# Editing a nanobody against arsenate reductase

The target is arsenate reductase from Pseudomonadota.

Target sequence: MLPTLNGIKTCDTCRKAAKALEAAGRAHRVRDLRDDALKAEEAGAWLDQIGADRLVNRRSTTWRNLGEADRAVVEAAIAGTGDRAALAALLAREPTLIKRPVFTDEDGRVVALGFDPPAKAALGI

Starting nanobody, numbered sequentially along the chain: QWQLVESGGGLVQAGGSLRLSCTASGFLSSVDPVAWYRQTAGNEREWVAFITRTGYPLYAKSVKGRFTISRDNAKNTVYLQMNSLKPEDTAVYYCATENWENGVLRPTHWGQGTPVTVSS

Folding the sequences together gives this model.
Amino acid sequence: MLPTLNGIKTCDTCRKAAKALEAAGRAHRVRDLRDDALKAEEAGAWLDQIGADRLVNRRSTTWRNLGEADRAVVEAAIAGTGDRAALAALLAREPTLIKRPVFTDEDGRVVALGFDPPAKAALGI
Amino acid sequence: QWQLVESGGGLVQAGGSLRLSCTASGFLSSVDPVAWYRQTAGNEREWVAFITRTGYPLYAKSVKGRFTISRDNAKNTVYLQMNSLKPEDTAVYYCATENWENGVLRPTHWGQGTPVTVSS
Repeated sequence: MLPTLNGIKTCDTCRKAAKALEAAGRAHRVRDLRDDALKAEEAGAWLDQIGADRLVNRRSTTWRNLGEADRAVVEAAIAGTGDRAALAALLAREPTLIKRPVFTDEDGRVVALGFDPPAKAALGI
Repeated sequence: QWQLVESGGGLVQAGGSLRLSCTASGFLSSVDPVAWYRQTAGNEREWVAFITRTGYPLYAKSVKGRFTISRDNAKNTVYLQMNSLKPEDTAVYYCATENWENGVLRPTHWGQGTPVTVSS
């Protein structure tokens, strides 16, 4: 399995994860979501696998600066009443809302979210 | 406690089709994804396909375009339609429910398996 680290260049956890994978000699790819944008369909697939509550970082500066309409989209999705397509489009447009890193395999499966010990174990490190 | 039961396996010639079923003896969780895995002798189980409660599918590259996963929640059943079968698709096929645990999505309940043999 060749994992892709989906993150943002300025994300400290993403940088730590990349360094740890390099130090362990673990073959991997790195993707910056601002450079290689997340498509709405892909964001939807992540939502289906992870869930809005786990995937959206509501402690981020981006969350605090969201407009009322966009915040309502997220809150409805977490409550189970939301429009999946609207949230998918929002995450594609605002990738800094996404809890990072997201690790995916070559088939688009989410392997791990974040870089805690269970995520490291799933990556073979 | 409920269980998953696979059926529909058998012997088929290359190029043929089979439809596998995975039926829950209780309720499928409305939020749990269901996946199909397969295992050949001496190897670990290989992920094949995945479907969410709402019906969104994902496929392994080796089966994409040939296999179709679907679900019928009224019957507590997930299906794997396998078309254009190849000898390398020969395996025991397992269905599983998957749950999110500490940043990782993992299979938590497995069926007993249904053997599929594709002859050349």

Every structure and outcome here reflects a computed view of the interface, not a laboratory measurement.

## F50H, T52R and W100E

In the starting binder, Phe50 rests against target Gln49 and Thr52 against target Asp48. Trp100, in CDR3, lies across the target's Ile50, Arg54, Val110 and Leu113.

Predicted affinity falls sharply, so the starting design remains the parent sequence. The mutant cannot be placed reliably on the target. Trading a broad indole for a carboxylate on a largely nonpolar patch is a plausible cause, though the CDR2 edits may contribute.

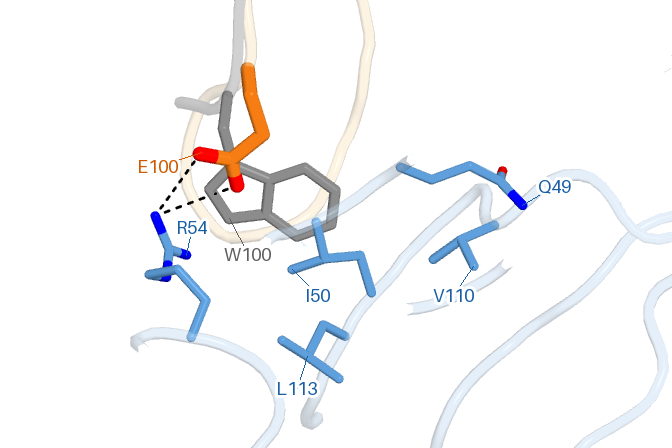
W100E is shown with the old side chain in gray, the new one in orange, and target residues including Ile50, Arg54 and Leu113 in blue. Dashes in these pictures mark polar contacts in a single prediction; some don't hold up in repeat predictions, and the text doesn't count them.

## E98S, N99A and G103D

Within CDR3, Glu98 forms a salt bridge with target Arg109, Asn99 has no steady partner, and Gly103 makes a backbone-to-backbone hydrogen bond with target Leu113.

The mutant ranks worse and is dropped. Its binding geometry is uncertain, so the cost could lie in removing the salt bridge, adding a charge beside the backbone pairing, or reshaping the loop.

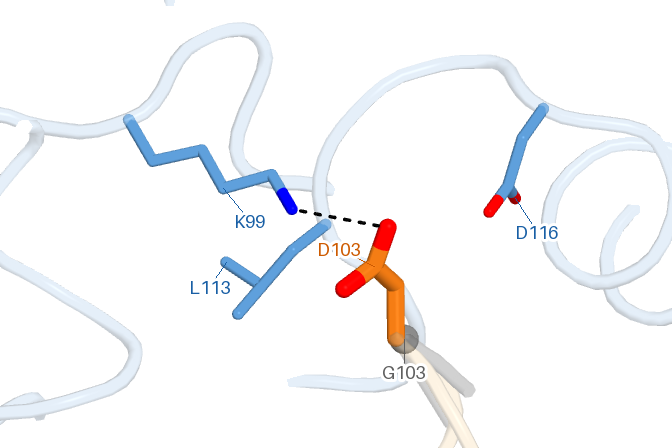
G103D is shown with target Lys99, Leu113 and Asp116.

## L58N, N102G and G103D

Leu58 in CDR2 grazes target Gln49, Asp107 and Gly108. In CDR3, Asn102 sits against target Pro118, next to the bond between Gly103 and target Leu113.

This combination comes out far behind in the prediction, with no dependable placement. It shares G103D with the previous mutant, which casts suspicion on the aspartate, perhaps because target Asp116 is close enough to repel it.

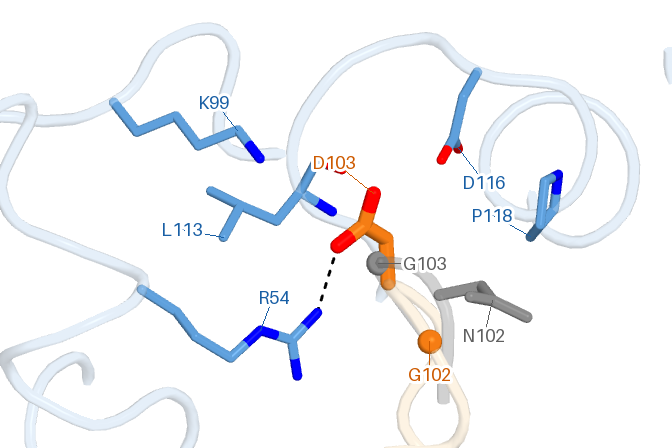
G103D and N102G appear with target Arg54, Leu113, Asp116 and Pro118.

## Y56V, Y59H and V104M

The binder's Tyr56 leans on target Ala45, Tyr59 brushes target Asp107, and Val104 fits against target Pro118 and Ala122.

Together the edits are computed to be strongly unfavorable, and the modelled complex is unreliable. A long methionine may suit that helical surface less well than compact valine, or the lost CDR2 tyrosines may matter.

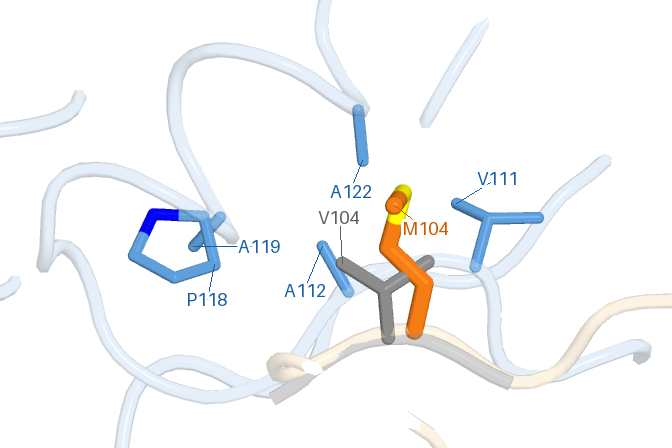
V104M is shown near target Pro118, Ala119 and Ala122.

## Y56S, L58R and V104Y

These edits replace binder Tyr56 at target Ala45, the lightly engaged Leu58 near target Gln49 and Asp107, and Val104 at target Pro118 and Ala122.

The mutant ranks far worse. No trustworthy contacts emerge, but serine would cover less surface at position 56, and tyrosine could be too bulky at 104.

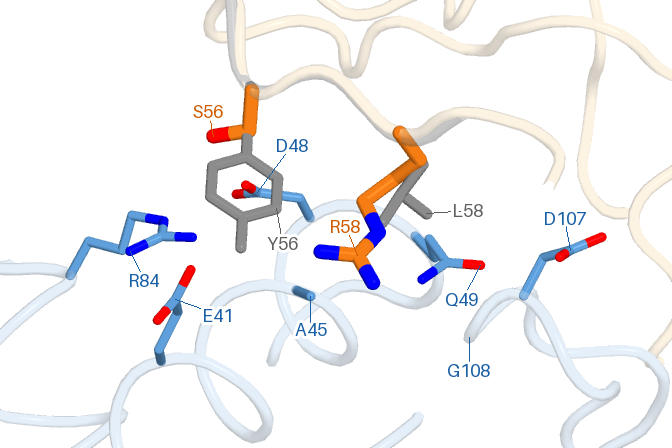
L58R and Y56S are laid onto the parent's pose beside target Ala45, Asp48, Gln49 and Asp107.

## W100D, L105H and R106N

In CDR3, Trp100 covers the patch around target Ile50 and Leu113, Leu105 skims target Gln49 and Val111, and Arg106 has no lasting contact.

The set is predicted to be highly deleterious, leaving the binder without a settled position. As with W100E, an acid replaces the large aromatic ring, which suggests that nonpolar coverage matters here, although neither mutant isolates that edit.

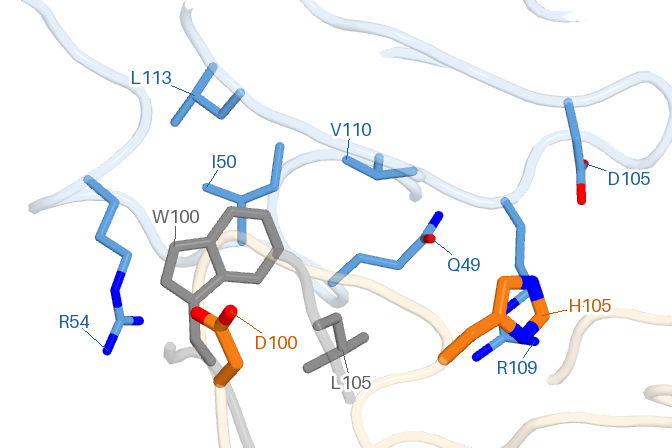
W100D and L105H are overlaid on the parent's pose with target Ile50, Arg54, Arg109 and Leu113.

## F50W, L58W and Y59I

In CDR2, Phe50 contacts target Gln49, while Leu58 and Tyr59 only just reach the target loop around Asp107.

Predicted affinity drops steeply, and the arrangement of the chains becomes doubtful. The new tryptophans sit on neighboring strands and may crowd each other or the target.

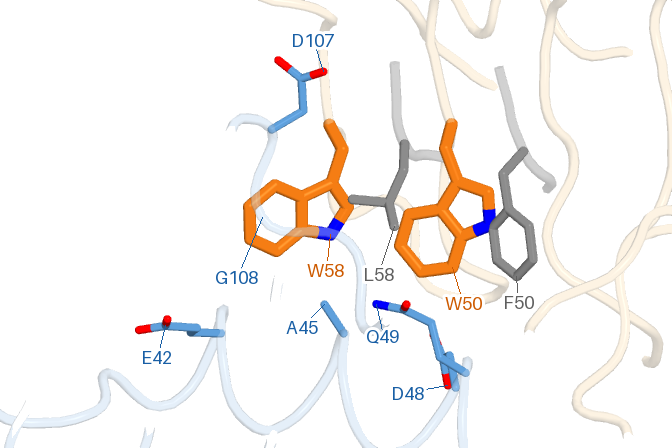
L58W and F50W are shown with target Asp48, Gln49, Asp107 and Gly108.

## L58M, G103R and V104A

Binder Leu58 lies at the fringe near target Gln49, Gly103 pairs with the backbone of target Leu113, and Val104 meets target Pro118 and Ala122.

The result is computed to be very unfavorable, with no clear binding mode. Arginine may be hard to accommodate beside the backbone pairing, and alanine would give up some of valine's nonpolar contact.

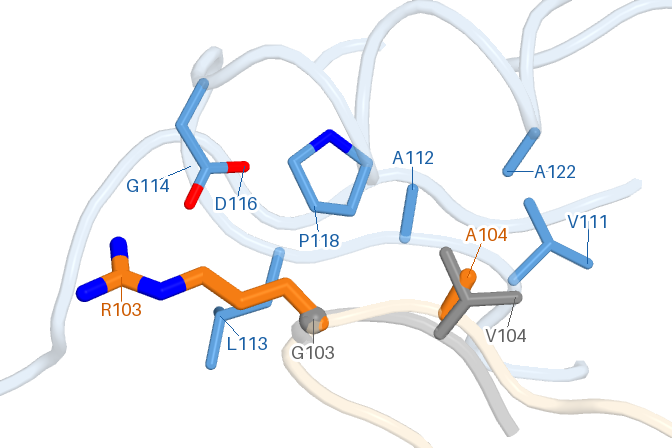
G103R and V104A appear beside target Leu113, Asp116, Pro118 and Ala122.

## F50T, T52S and Y56L

The CDR2 residues Phe50, Thr52 and Tyr56 line up against target Gln49, Asp48 and Ala45, respectively.

This mutant falls far behind the parent sequence in the prediction and has no reliable placement. Every replacement is smaller, so CDR2 probably loses its fit to the helix. An unchanged CDR3 appears insufficient to compensate.

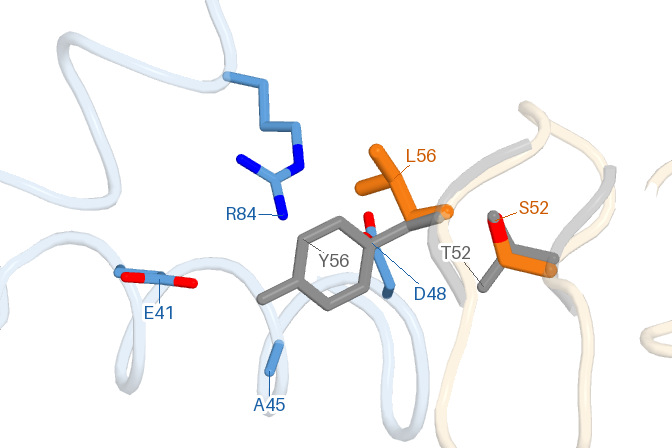
Y56L and T52S are laid onto the parent's pose near target Glu41, Ala45, Asp48 and Arg84.

## F50N, Y56D and V104L

The binder rings Phe50 and Tyr56 touch target Gln49 and Ala45, and Val104 touches target Pro118 and Ala122.

A large fall in predicted affinity follows, and the new contacts cannot be read with confidence. Losing both rings and putting an acid near target Asp48 could explain it, so the conservative V104L cannot be judged separately.

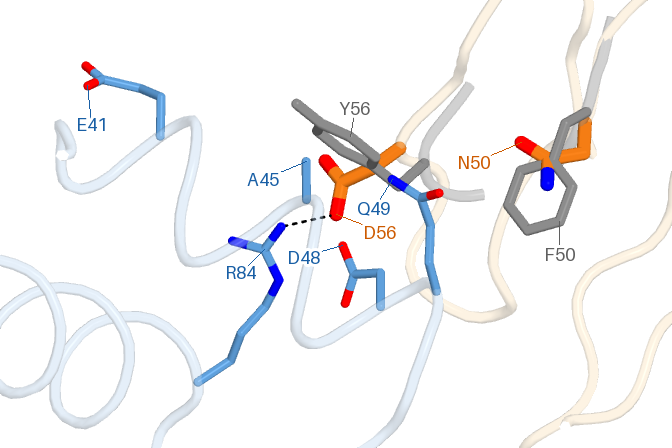
Y56D and F50N are shown with target Glu41, Ala45, Asp48 and Gln49.

## D32N, L58N and N102G

Asp32 in CDR1 has no steady target partner. Binder Leu58 grazes target Gln49, Asp107 and Gly108, and Asn102 rests on target Pro118.

The edits are predicted to be about neutral, and the starting design is still the parent sequence. Binder Asn32 remains unengaged, while Asn58 and Gly102 make only glancing contacts. Trp100 gains a hydrogen bond to the backbone of target Gln49 but loses its packing with target Val110, and the Gly103 backbone bonds to target Asp116.

L58N and N102G ranked far worse when accompanied by G103D, so this result strengthens the case against that aspartate.

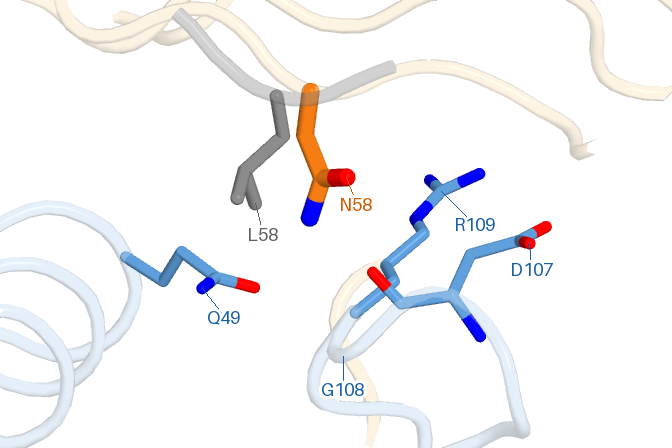
L58N is shown beside target Gln49, Asp107, Gly108 and Arg109.

## T54V, G103L and L105E

Binder Thr54 lightly touches target Asp48, Gly103 bonds to the backbone of target Leu113, and Leu105 brushes target Gln49 and Val111.

The mutant ranks much worse and yields no convincing complex. Leucine may fit poorly at position 103, or glutamate may be unwelcome near nonpolar target Val111.

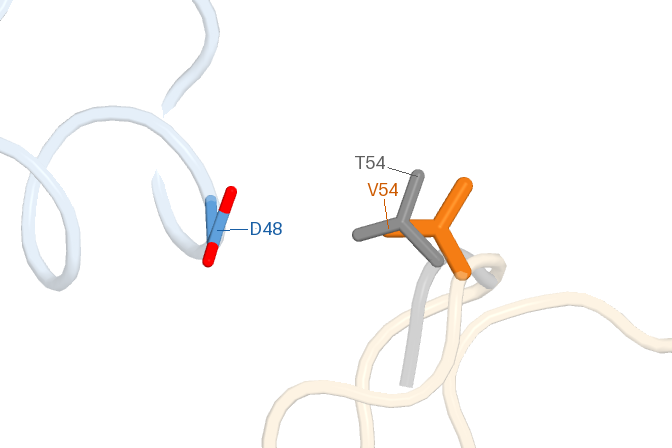
T54V is overlaid on the parent's pose next to target Asp48.

## G103N

Binder Gly103 has no side chain and holds target Leu113 through a backbone hydrogen bond.

Predicted affinity rises, and this mutant becomes the parent sequence. Asn103 keeps the backbone bond, settles against target Leu113 and hydrogen bonds to target Asp116. Nearby, binder Trp100 now contacts target Gln49 and bonds to its backbone, while the backbone of binder Asn102 bonds to target Arg54.

The gain belongs to this edit alone. A small neutral amide can donate a hydrogen bond to a carboxylate, whereas aspartate would repel it, leucine cannot bond to it, and arginine may be too long. That reading fits the earlier mutants, though each carried other edits.

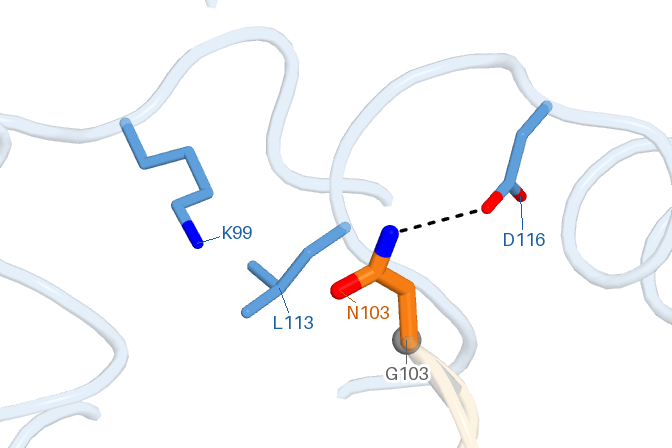
G103N appears with target Lys99, Leu113 and Asp116.

## P33Q, L58N and R106Q

In the new parent sequence, Leu58 rests against target Gln49. Neither Pro33 in CDR1 nor Arg106 in CDR3 has a steady target contact.

The mutant comes out ahead in the prediction, and all three edits are carried forward. Gln33 and Asn58 touch target Gln49 only lightly, and Gln106 stays unengaged. Elsewhere, binder Phe50 gains contact with target Arg109, and Trp100 with target Val111. Binder Asn103 exchanges its bond to target Asp116 for one to target Arg54, which loses its bond to binder Asn102.

The benefit may come from a small resettling of the interface, but it cannot be assigned to any one edit.

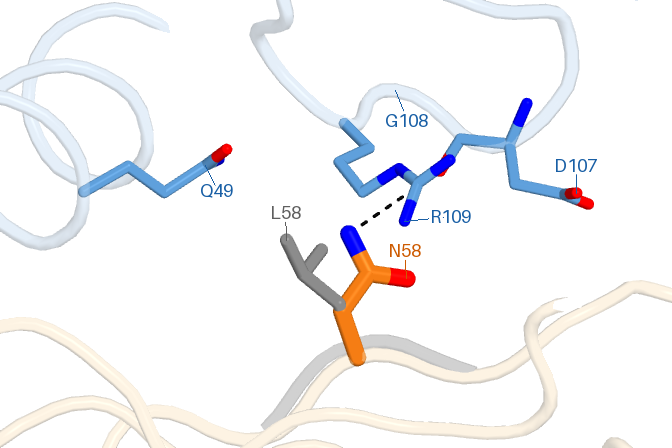
L58N is drawn with target Gln49, Asp107, Gly108 and Arg109.

## V34T, R53S and E98S

Val34 in CDR1, Arg53 in CDR2 and Glu98 in CDR3 all lack steady target contacts in this parent sequence. The original salt bridge from Glu98 to target Arg109 is already absent.

The combination is computed to be strongly favorable and becomes the parent sequence. Thr34 and Ser53 remain unengaged, and Ser98 just reaches target Arg109. Binder Gln33 now hydrogen bonds to that arginine, while framework Trp47 lies against target Asp105 and hydrogen bonds to it.

A smaller residue at 98 may make room for the glutamine to meet the arginine, but the edited residues' own contacts do not explain so large a gain. E98S also appeared in an unfavorable mutant, with different companions and a salt bridge still to lose.

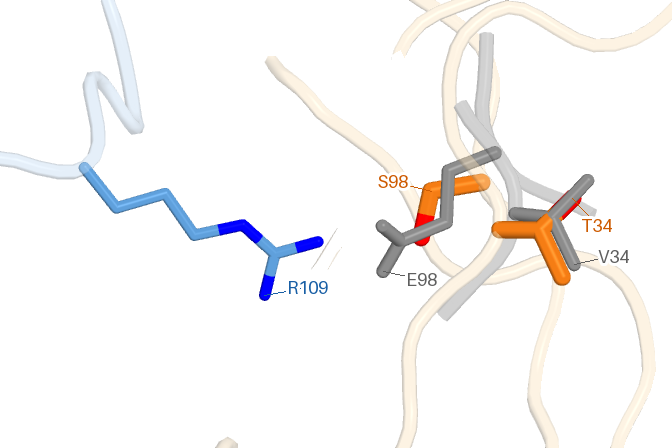
E98S and V34T are shown with target Arg109.

## T52Y, Y56R and V104S

Binder Thr52 now skims target Asp48 and Gln49, Tyr56 lies against target Asp48, and Val104 still meets target Pro118 and Ala122.

These edits are predicted to be severely deleterious and are not kept. The binder's placement becomes uncertain. Serine likely weakens the nonpolar contact at 104, tyrosine may crowd position 52, and any attraction between the new arginine and target Asp48 fails to compensate.

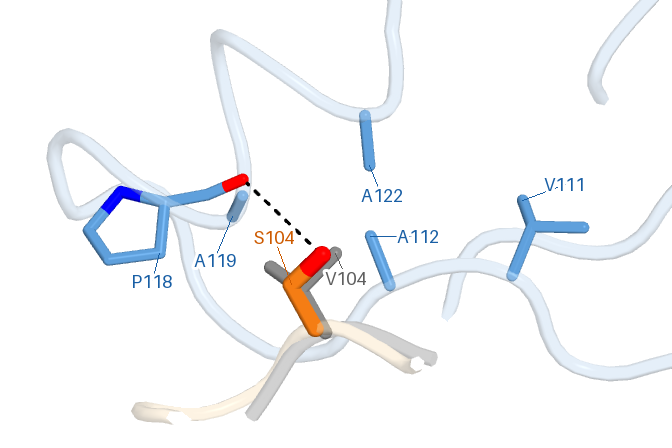
V104S appears near target Pro118, Ala119 and Ala122.

## Q33W

Gln33 in CDR1 hydrogen bonds to target Arg109.

With this edit alone, predicted affinity falls a long way, and the parent sequence stays. No reliable complex is modelled. Tryptophan lacks the amide oxygen that can accept a bond from arginine, but the earlier proline lacked it too and still allowed a defined interface, so bulk is probably part of the problem.

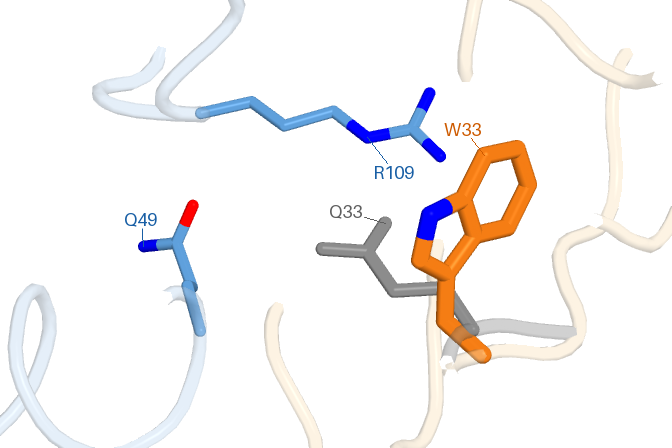
Q33W is laid onto the parent's pose beside target Gln49 and Arg109.

## The final design and what the target wants

The best design comes from the V34T, R53S and E98S mutant, which also carries P33Q, L58N, G103N and R106Q. It ranks far better than the start, and its interface is predicted with confidence.

Final sequence: QWQLVESGGGLVQAGGSLRLSCTASGFLSSVDQTAWYRQTAGNEREWVAFITSTGYPNYAKSVKGRFTISRDNAKNTVYLQMNSLKPEDTAVYYCATSNWENNVLQPTHWGQGTPVTVSS

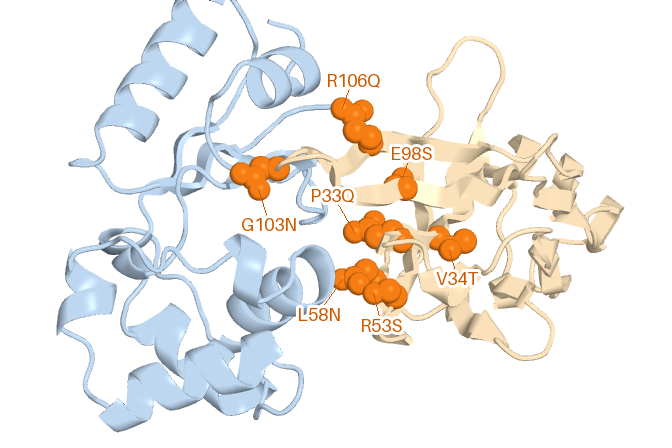
The whole final complex shows the target in pale blue and the binder in pale orange, with side chains that differ from the start as orange spheres.

The predictions favor a CDR3 that pairs with the target's strand, through backbone bonds from Asn103 to target Leu113 and from Leu105 to target Val111. Around that pairing, they favor a large aromatic at 100 over target Ile50, Arg54, Val110, Val111 and Leu113, a small neutral amide at 103, and compact, nonpolar valine at 104 against target Pro118 and Ala122.

Target Arg109 is the other focus, with hydrogen bonds to binder Gln33 and Tyr37 and packing from Trp47, Phe50 and Leu105. Framework Trp47 and Lys61 also hold the target's acidic loop from Asp105 to Asp107, while the rings of Phe50 and Tyr56 cover target Gln49 and Asp48.

The predictions disfavor acids at binder positions 100 and 103, arginine or leucine at 103, tryptophan at 33, and replacement of Phe50, Tyr56 or Val104. Most of those warnings rest on combined edits. The preferences isolated by single edits are both for neutral amides: asparagine over glycine at 103, and glutamine over tryptophan at 33.